Redesigning a minibinder against a bacterial DUF4209 protein

The target is a bacterial DUF4209 domain-containing protein, or possibly one domain of it: MDINKYIDEIILHSHFWNWAPDWQVVKEVYEAFPNSYSVLSPFAYSYLEELIRSITSEYGIEILNKDGTPQRRKVGTKLIELAIEENKHKSQELLTLLEELKLYFLTSKITDNGNNRNSVVHGYMHPKFWSDESFEKLIYDIARLSKFAGF

The starting design is a 65-residue minibinder: MSLLEKLQVAFLPVHHAIFALMAEVAAAPDPNSPKVRRLKAIIERLEATREEIKEAHREEYWREQ

Predicted structure:
């Protein structure tokens, strides 16, 4: 896999909120230090979650409870399920991708390779069980989703 | 306000109009009614507009780089 091709694709589409400089740093760090995948993965997973949100009705809006207070926005499994439901009539390519992305939000196993968002974001597994292969797959998936998102 | 900022401001209302109308389509008792067909046509035009806003932002952003 040519990882730089996919990071460049992310950069191209990361214009809307000016994430391109951050992704350029990711590209440079990973090129210089391939074992940096464990430090870079939390950023990449957070970016993926926001990309998914960007194709839903929750993007850029504050949802209120009955008492007028801000409702907590959907995260994880609830967020990806919302994205699938709200985009089921659009693109089969997008729907197939979103179904694949559900795996990132499954409950982690004690020995997973960092391809589960919960184990990476919540930090209950040591990064040595994560892999550069999992990181590069995550970059590939972010690149594929980037053309549909508003980032 | 810059063109980039104006395009960001334009995006969100179009984005939310799409989802508001999609919710109306989903709630409709007859999915083949003339009303639903009209709403779907409006949604398609809004989706095209949203994509044009994104493309215009992308072109302007990278021109300035």

Every structure and effect described here comes from computational prediction, and none has been measured.

What does E47→R in the binder do to affinity for the target? It is predicted to leave it about unchanged. E47, on the binder's second helix, forms a salt bridge with the target's K90, whereas the positively charged arginine only grazes that lysine. The bridge seems to contribute little, perhaps because water competes for both charges. The starting design remains the baseline, the best design so far, on which each new substitution is made.

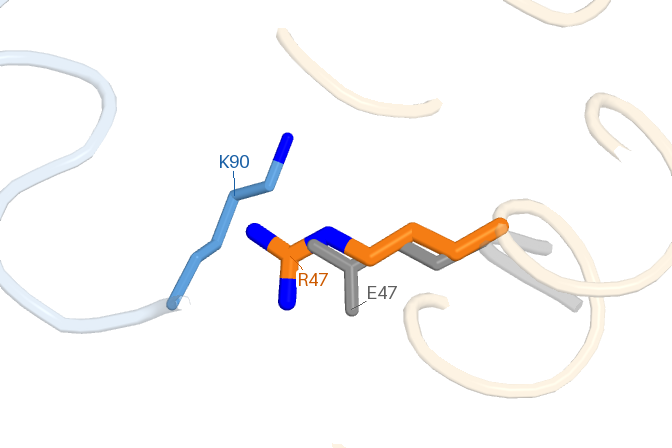
E47→R beside the target's K90, with the old side chain in gray, the new one in orange and target residues in blue. These views use one predicted model apiece and draw its polar contacts as dashes; the discussion ignores those that don't recur across predictions.

What does L12→A do to the interaction with the target? Nothing notable is predicted. The leucine, on the binder's first helix, rests against the target's Y59, and the much shorter alanine makes no lasting contact. Leucine apparently gains little from that touch. The baseline keeps L12.

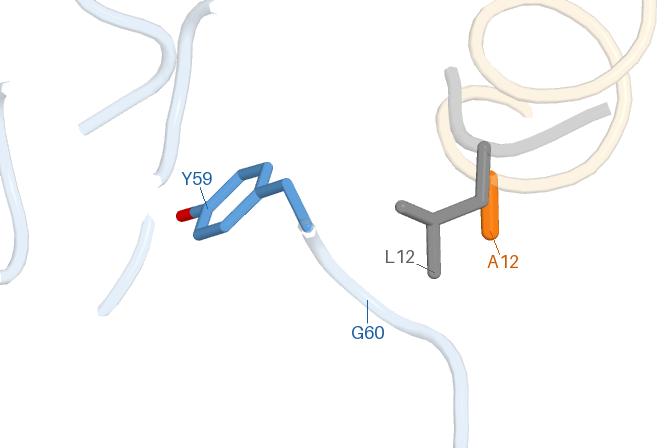
L12→A with the target's Y59 and G60.

Would L7→Y hurt how this binder sticks to the target? No, it is expected to have no real effect. Leucine and tyrosine alike only brush the target's F16 from this spot on the first helix. The larger ring finds nothing new to hold, and the substitution is not kept.

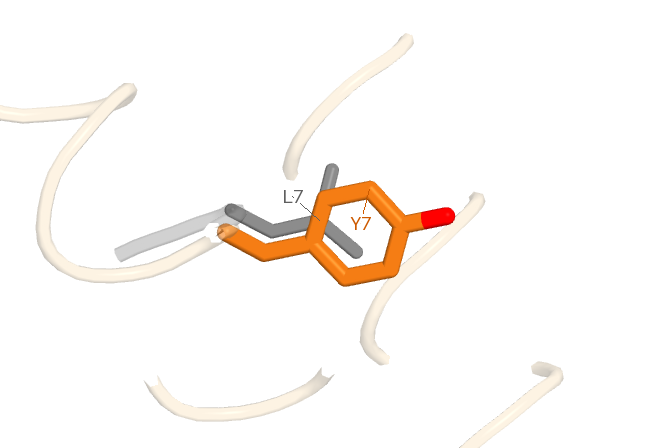
L7→Y, with no target residue close enough to be drawn.

What happens to affinity when H57→V is introduced into the binder? Predicted affinity falls. From the second helix, H57 hydrogen bonds to the target's H15 and lies against both that residue and F16. Valine reaches only F16. Elsewhere, the binder's F11 and F19 pick up contacts while its L12, Y61 and W62 each lose some. The likely cost is giving up a ring that can both cover the target's H15 and bond to it, so H57 stays.

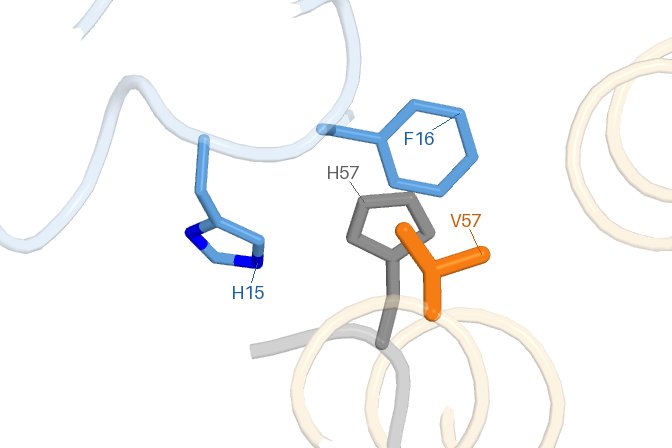
H57→V with the target's H15 and F16.

What does Y61→K do to affinity? It lowers it in the prediction. Y61, near the end of the binder's second helix, lies across the target's H15, N18 and A20 and hydrogen bonds to N18. Lysine keeps a bond to N18 and adds one to the backbone of the target's H15, but loses the ring's broad contact. The binder's K54 and H57 also lose hydrogen bonds, though its F11 and L12 gain some packing. Polar contacts alone do not appear to replace the ring, and the baseline is unchanged.

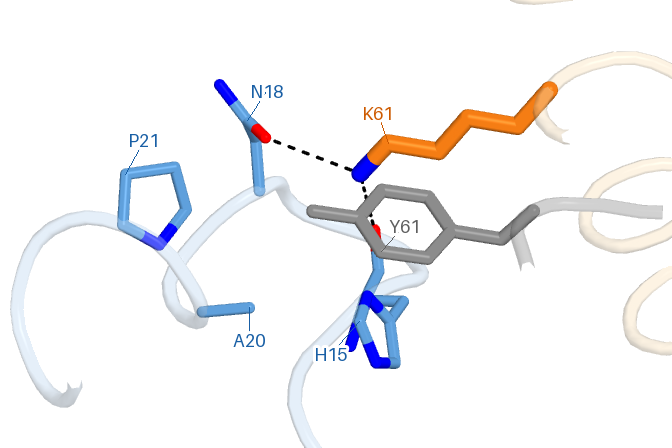
Y61→K with the target's H15, N18, A20 and P21.

How does Y61→F affect the interaction? It is predicted to loosen it. Phenylalanine still covers the target's H15 and A20, but without the hydroxyl it loses the hydrogen bond and the contact with N18. New contacts from the binder's H16 and H57 do not make up for this. Taken with the lysine result, this suggests that the site wants a ring and a polar tip together. Tyrosine stays.

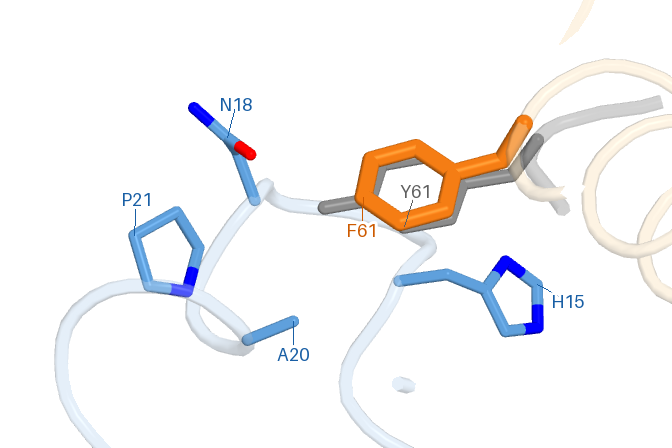
Y61→F with the target's H15, N18, A20 and P21.

Would R58→E hurt binding? No, the prediction shows little difference. Arginine and glutamate both lean on the target's H15 from the binder's second helix, and the small gains at the binder's F19 and H57 bring no clear benefit. Since the charge can be reversed, the contact probably relies on the carbon stretch that both side chains share. The baseline keeps R58.

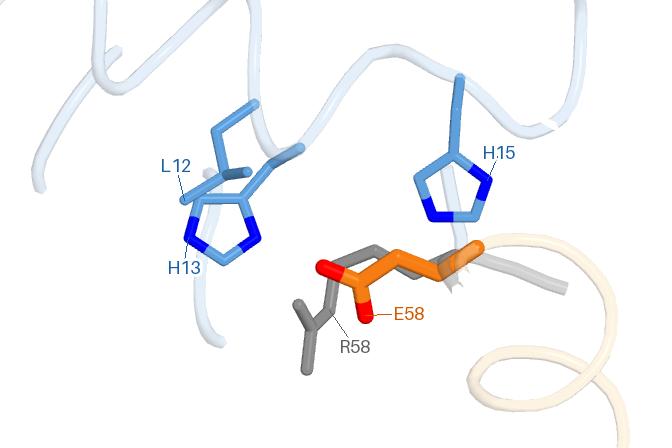
R58→E with the target's L12, H13 and H15.

What happens to affinity when K54→F is introduced? Computed affinity rises. The lysine, on the second helix, hydrogen bonds to the backbone of the target's F148 and A149 and touches G150. Phenylalanine gives up those bonds, keeps G150, and settles against the target's H15 and F16. Burying a rigid ring against those aromatic side chains plausibly pays more than hydrogen bonds from a flexible lysine. This design becomes the baseline.

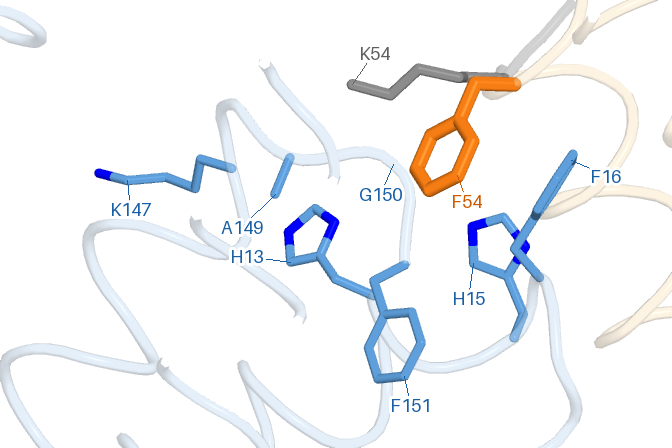
K54→F with nearby target residues, including H15, F16, A149 and G150.

What does L7→D do to affinity? It is predicted to lower it. Aspartate, like leucine, hardly reaches the target's F16, so the direct contacts do not explain the drop. Farther away, the binder's R58 loses a contact that it has in the current baseline with the target's L12. A short, charged residue may support the first helix less well than leucine or tyrosine, but that is a guess. L7 stays.

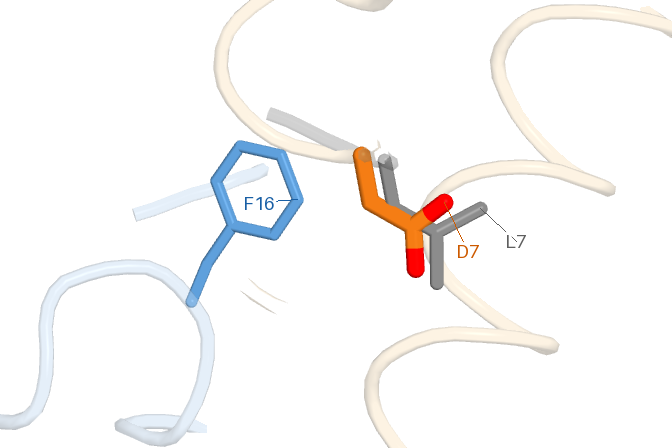
L7→D with the target's F16.

What does H57→L do to the interaction? It loosens it sharply in the prediction. Like valine, leucine touches the target's F16 but loses both the hydrogen bond and the close fit with its H15. The binder's Q8 also comes away from the target's W17, and the binder's R58 from the target's L12. Both aliphatic replacements fall short, which points to histidine's flat, polar ring as the feature that matters. The baseline keeps it.

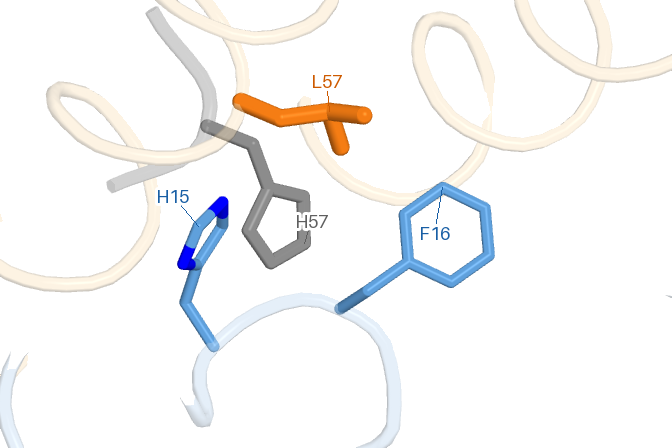
H57→L with the target's H15 and F16.

Would L12→M hurt how the binder sticks? No, it is actually predicted to help. In the current baseline, the binder's L12 only skims the target's Y59 and G60. Methionine makes fuller contact with both and extends to the target's W17. This fits the earlier alanine result: leucine probably offers little to lose, while a longer, more flexible side chain can reach the aromatic surface. M12 joins F54 in the new baseline.

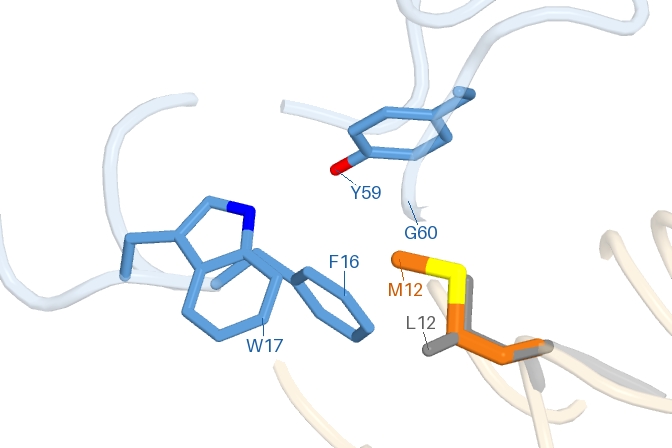
L12→M with the target's F16, W17, Y59 and G60.

What happens to affinity when the binder's H15→V is introduced? It falls in the model. This histidine, on the first helix, hydrogen bonds to the backbone of the target's T56 and sits against Y59. Valine cannot make the bond and scarcely reaches Y59. The binder's F11 and M12 also lose contact with the target's Y59 and G60 respectively, despite gains at the binder's M22 and R58. The histidine seems to help seat the helix along this loop, and it stays.

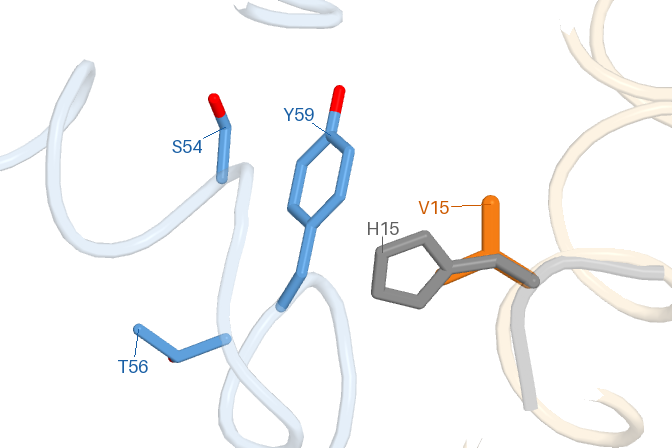
The binder's H15→V with the target's S54, T56 and Y59.

What does Y61→V do to affinity? It is predicted to lower it a great deal. Valine has only a glancing contact with the target's H15 and none with N18 or A20. Next door, the binder's W62 loses its contact with the target's I11 and its hydrogen bond to the backbone of the target's L12. The binder's F19 and M22 gain contacts at the far end of the interface, which may mean that the binder shifts once both ring and hydroxyl are gone. The substitution is dropped.

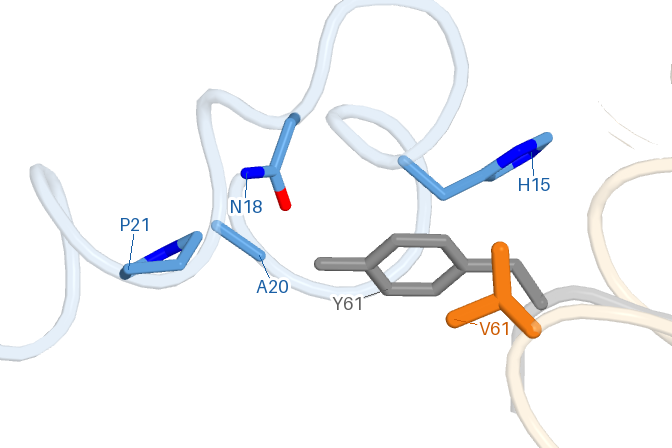
Y61→V with the target's H15, N18, A20 and P21.

How does Y61→Q affect the interaction? The model has it loosening greatly. Glutamine touches the target's H15 and hydrogen bonds to its backbone, but leaves N18 and A20 uncovered. The binder's W62 loses its hold on the target's I11 and L12, with the same distant gains as for valine. A bond to a different partner seems a poor trade for tyrosine's reach, so the baseline stands.

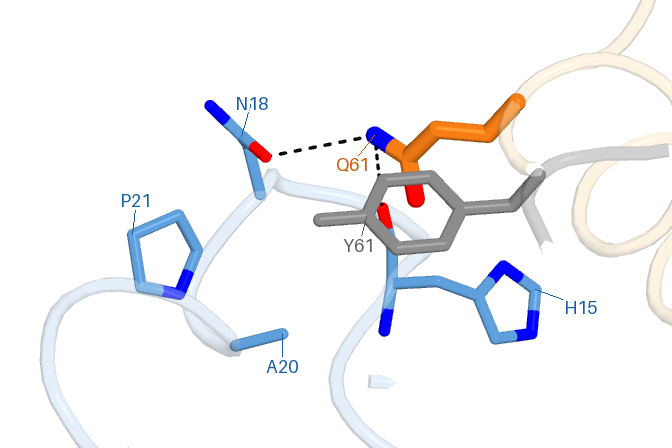
Y61→Q with the target's H15, N18, A20 and P21.

Would F11→Y hurt binding? No, predicted binding improves. Both rings sit on the binder's first helix and nestle against the target's F16 and Y59. No new hydrogen bond appears, so the contacts leave the gain unexplained, although a hydroxyl could suit a ring edge that is partly exposed to water. Y11 is carried forward with M12 and F54 as the baseline.

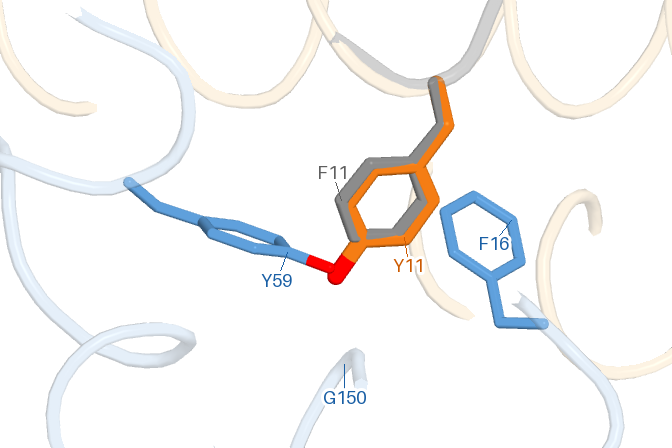
F11→Y with the target's F16, Y59 and G150.

What happens to affinity when Y61→S is introduced? Predicted affinity falls steeply. Serine has a hydroxyl, but holds it too close to the helix to bond with the target's N18, and it makes only faint contact with the target's H15. The binder's W62 loses contacts with the target's I11 and A20, along with its backbone bond to L12, and gains at the binder's F19, M22 and R58 do not compensate. The hydroxyl appears to need the ring that positions it. Y61 stays.

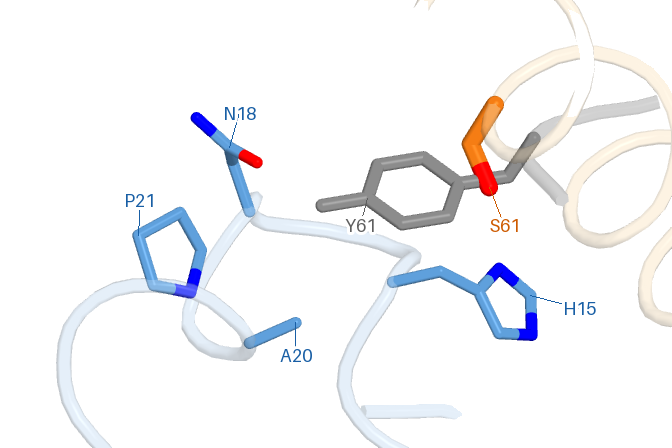
Y61→S with the target's H15, N18, A20 and P21.

What does Y61→Q do to affinity now that the baseline carries Y11? It lowers it greatly, according to the prediction. As before, glutamine holds on to the target's H15 but misses N18 and A20, and the binder's W62 slips, this time from the target's L12 and A20. The improvement on the first helix does not seem to lessen the need for tyrosine on the second, and the baseline keeps Y61.

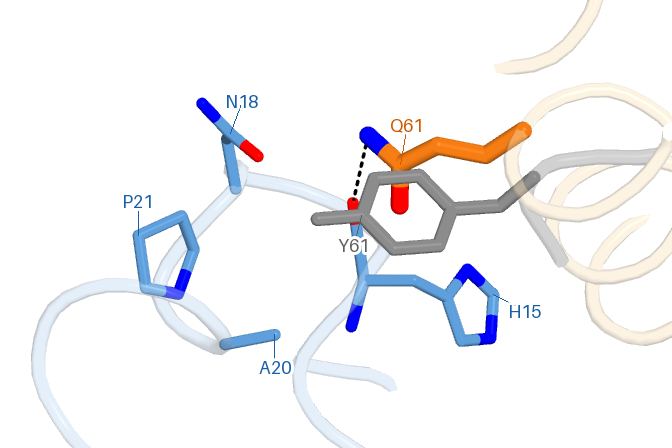
Y61→Q in the design carrying Y11, with the target's H15, N18, A20 and P21.

What does R58→K do to the interaction? It is expected to hold about as before. Lysine reproduces arginine's contacts with the target's L12 and H15, including a hydrogen bond to that histidine involving the backbone. As with glutamate, the group at the end of the side chain appears to matter little. R58 is retained.

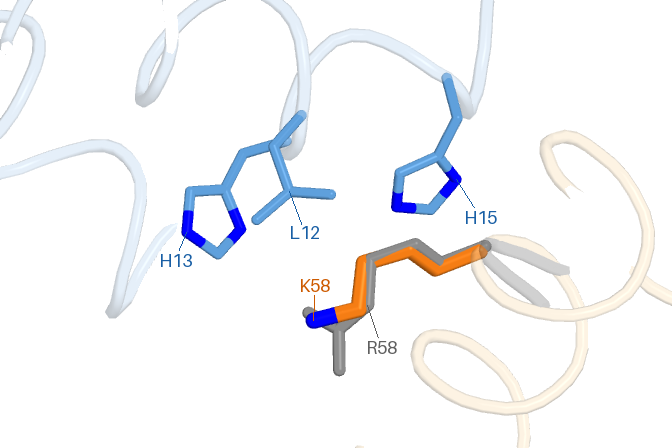
R58→K with the target's L12, H13 and H15.

Would F54→Y hurt how the binder sticks? No, it is predicted to make no real difference. Tyrosine keeps the ring's contacts with the target's H15, F16 and G150, and adds hydrogen bonds to the backbone of H13 and F151. Those bonds may only repay the cost of taking the hydroxyl out of water, leaving the ring as the useful part. The baseline keeps F54.

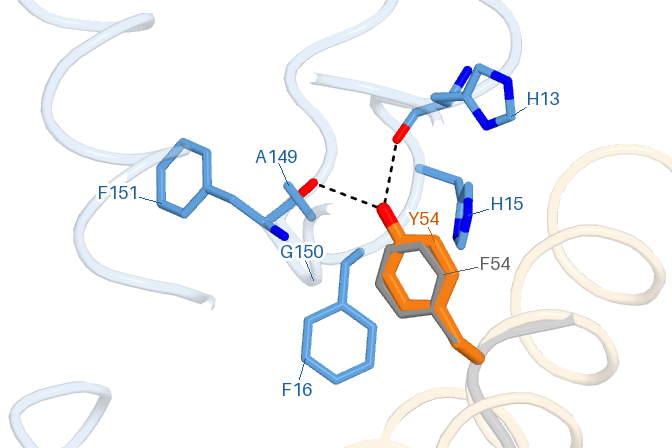
F54→Y with nearby target residues, including H13, H15, F16, G150 and F151.

The best design overall carries K54→F, L12→M and F11→Y. It is predicted to bind far better than the starting design, and its interface is modelled with confidence.

Its sequence is: MSLLEKLQVAYMPVHHAIFALMAEVAAAPDPNSPKVRRLKAIIERLEATREEIFEAHREEYWREQ

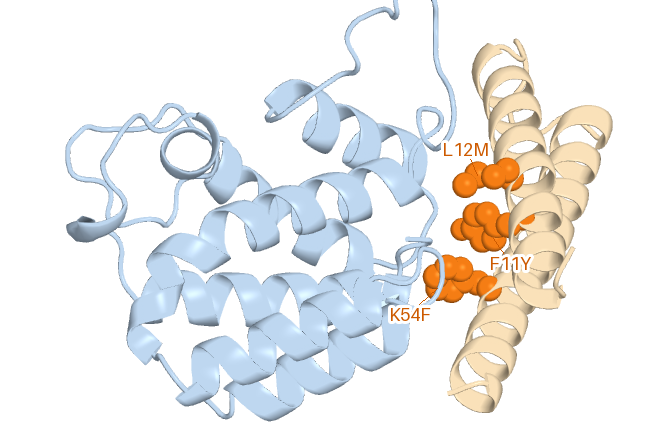
The whole final complex, with the target in pale blue, the binder in pale orange and the side chains that differ from the start as orange spheres.

Against this target, the predictions favor a binder that covers the loop from H15 to N18 and the loop around Y59 with rings and well-placed polar groups. On the binder's second helix, they favor tyrosine at 61, which spans the target's H15 and A20, bonds to N18 and seems to steady the binder's W62. They also favor histidine at 57 to bond with the target's H15, and phenylalanine or tyrosine at 54 to lie against the target's H15, F16 and G150.

On the binder's first helix, the preferred residues are tyrosine at 11 against the target's F16 and Y59, methionine at 12 to reach W17, and histidine at 15 to bond with the backbone of T56. The binder's Q8, H16, F19 and W62 also contact the target, but they are never substituted, so their preferences are unknown.

Binder positions 47 and 58 tolerate a reversal of charge, and position 7 accepts leucine or tyrosine. The predictions argue against aspartate at 7, against aliphatic replacements for the binder's histidines at 15 and 57, and most strongly against any side chain at 61 that gives up both the ring and the bond to the target's N18.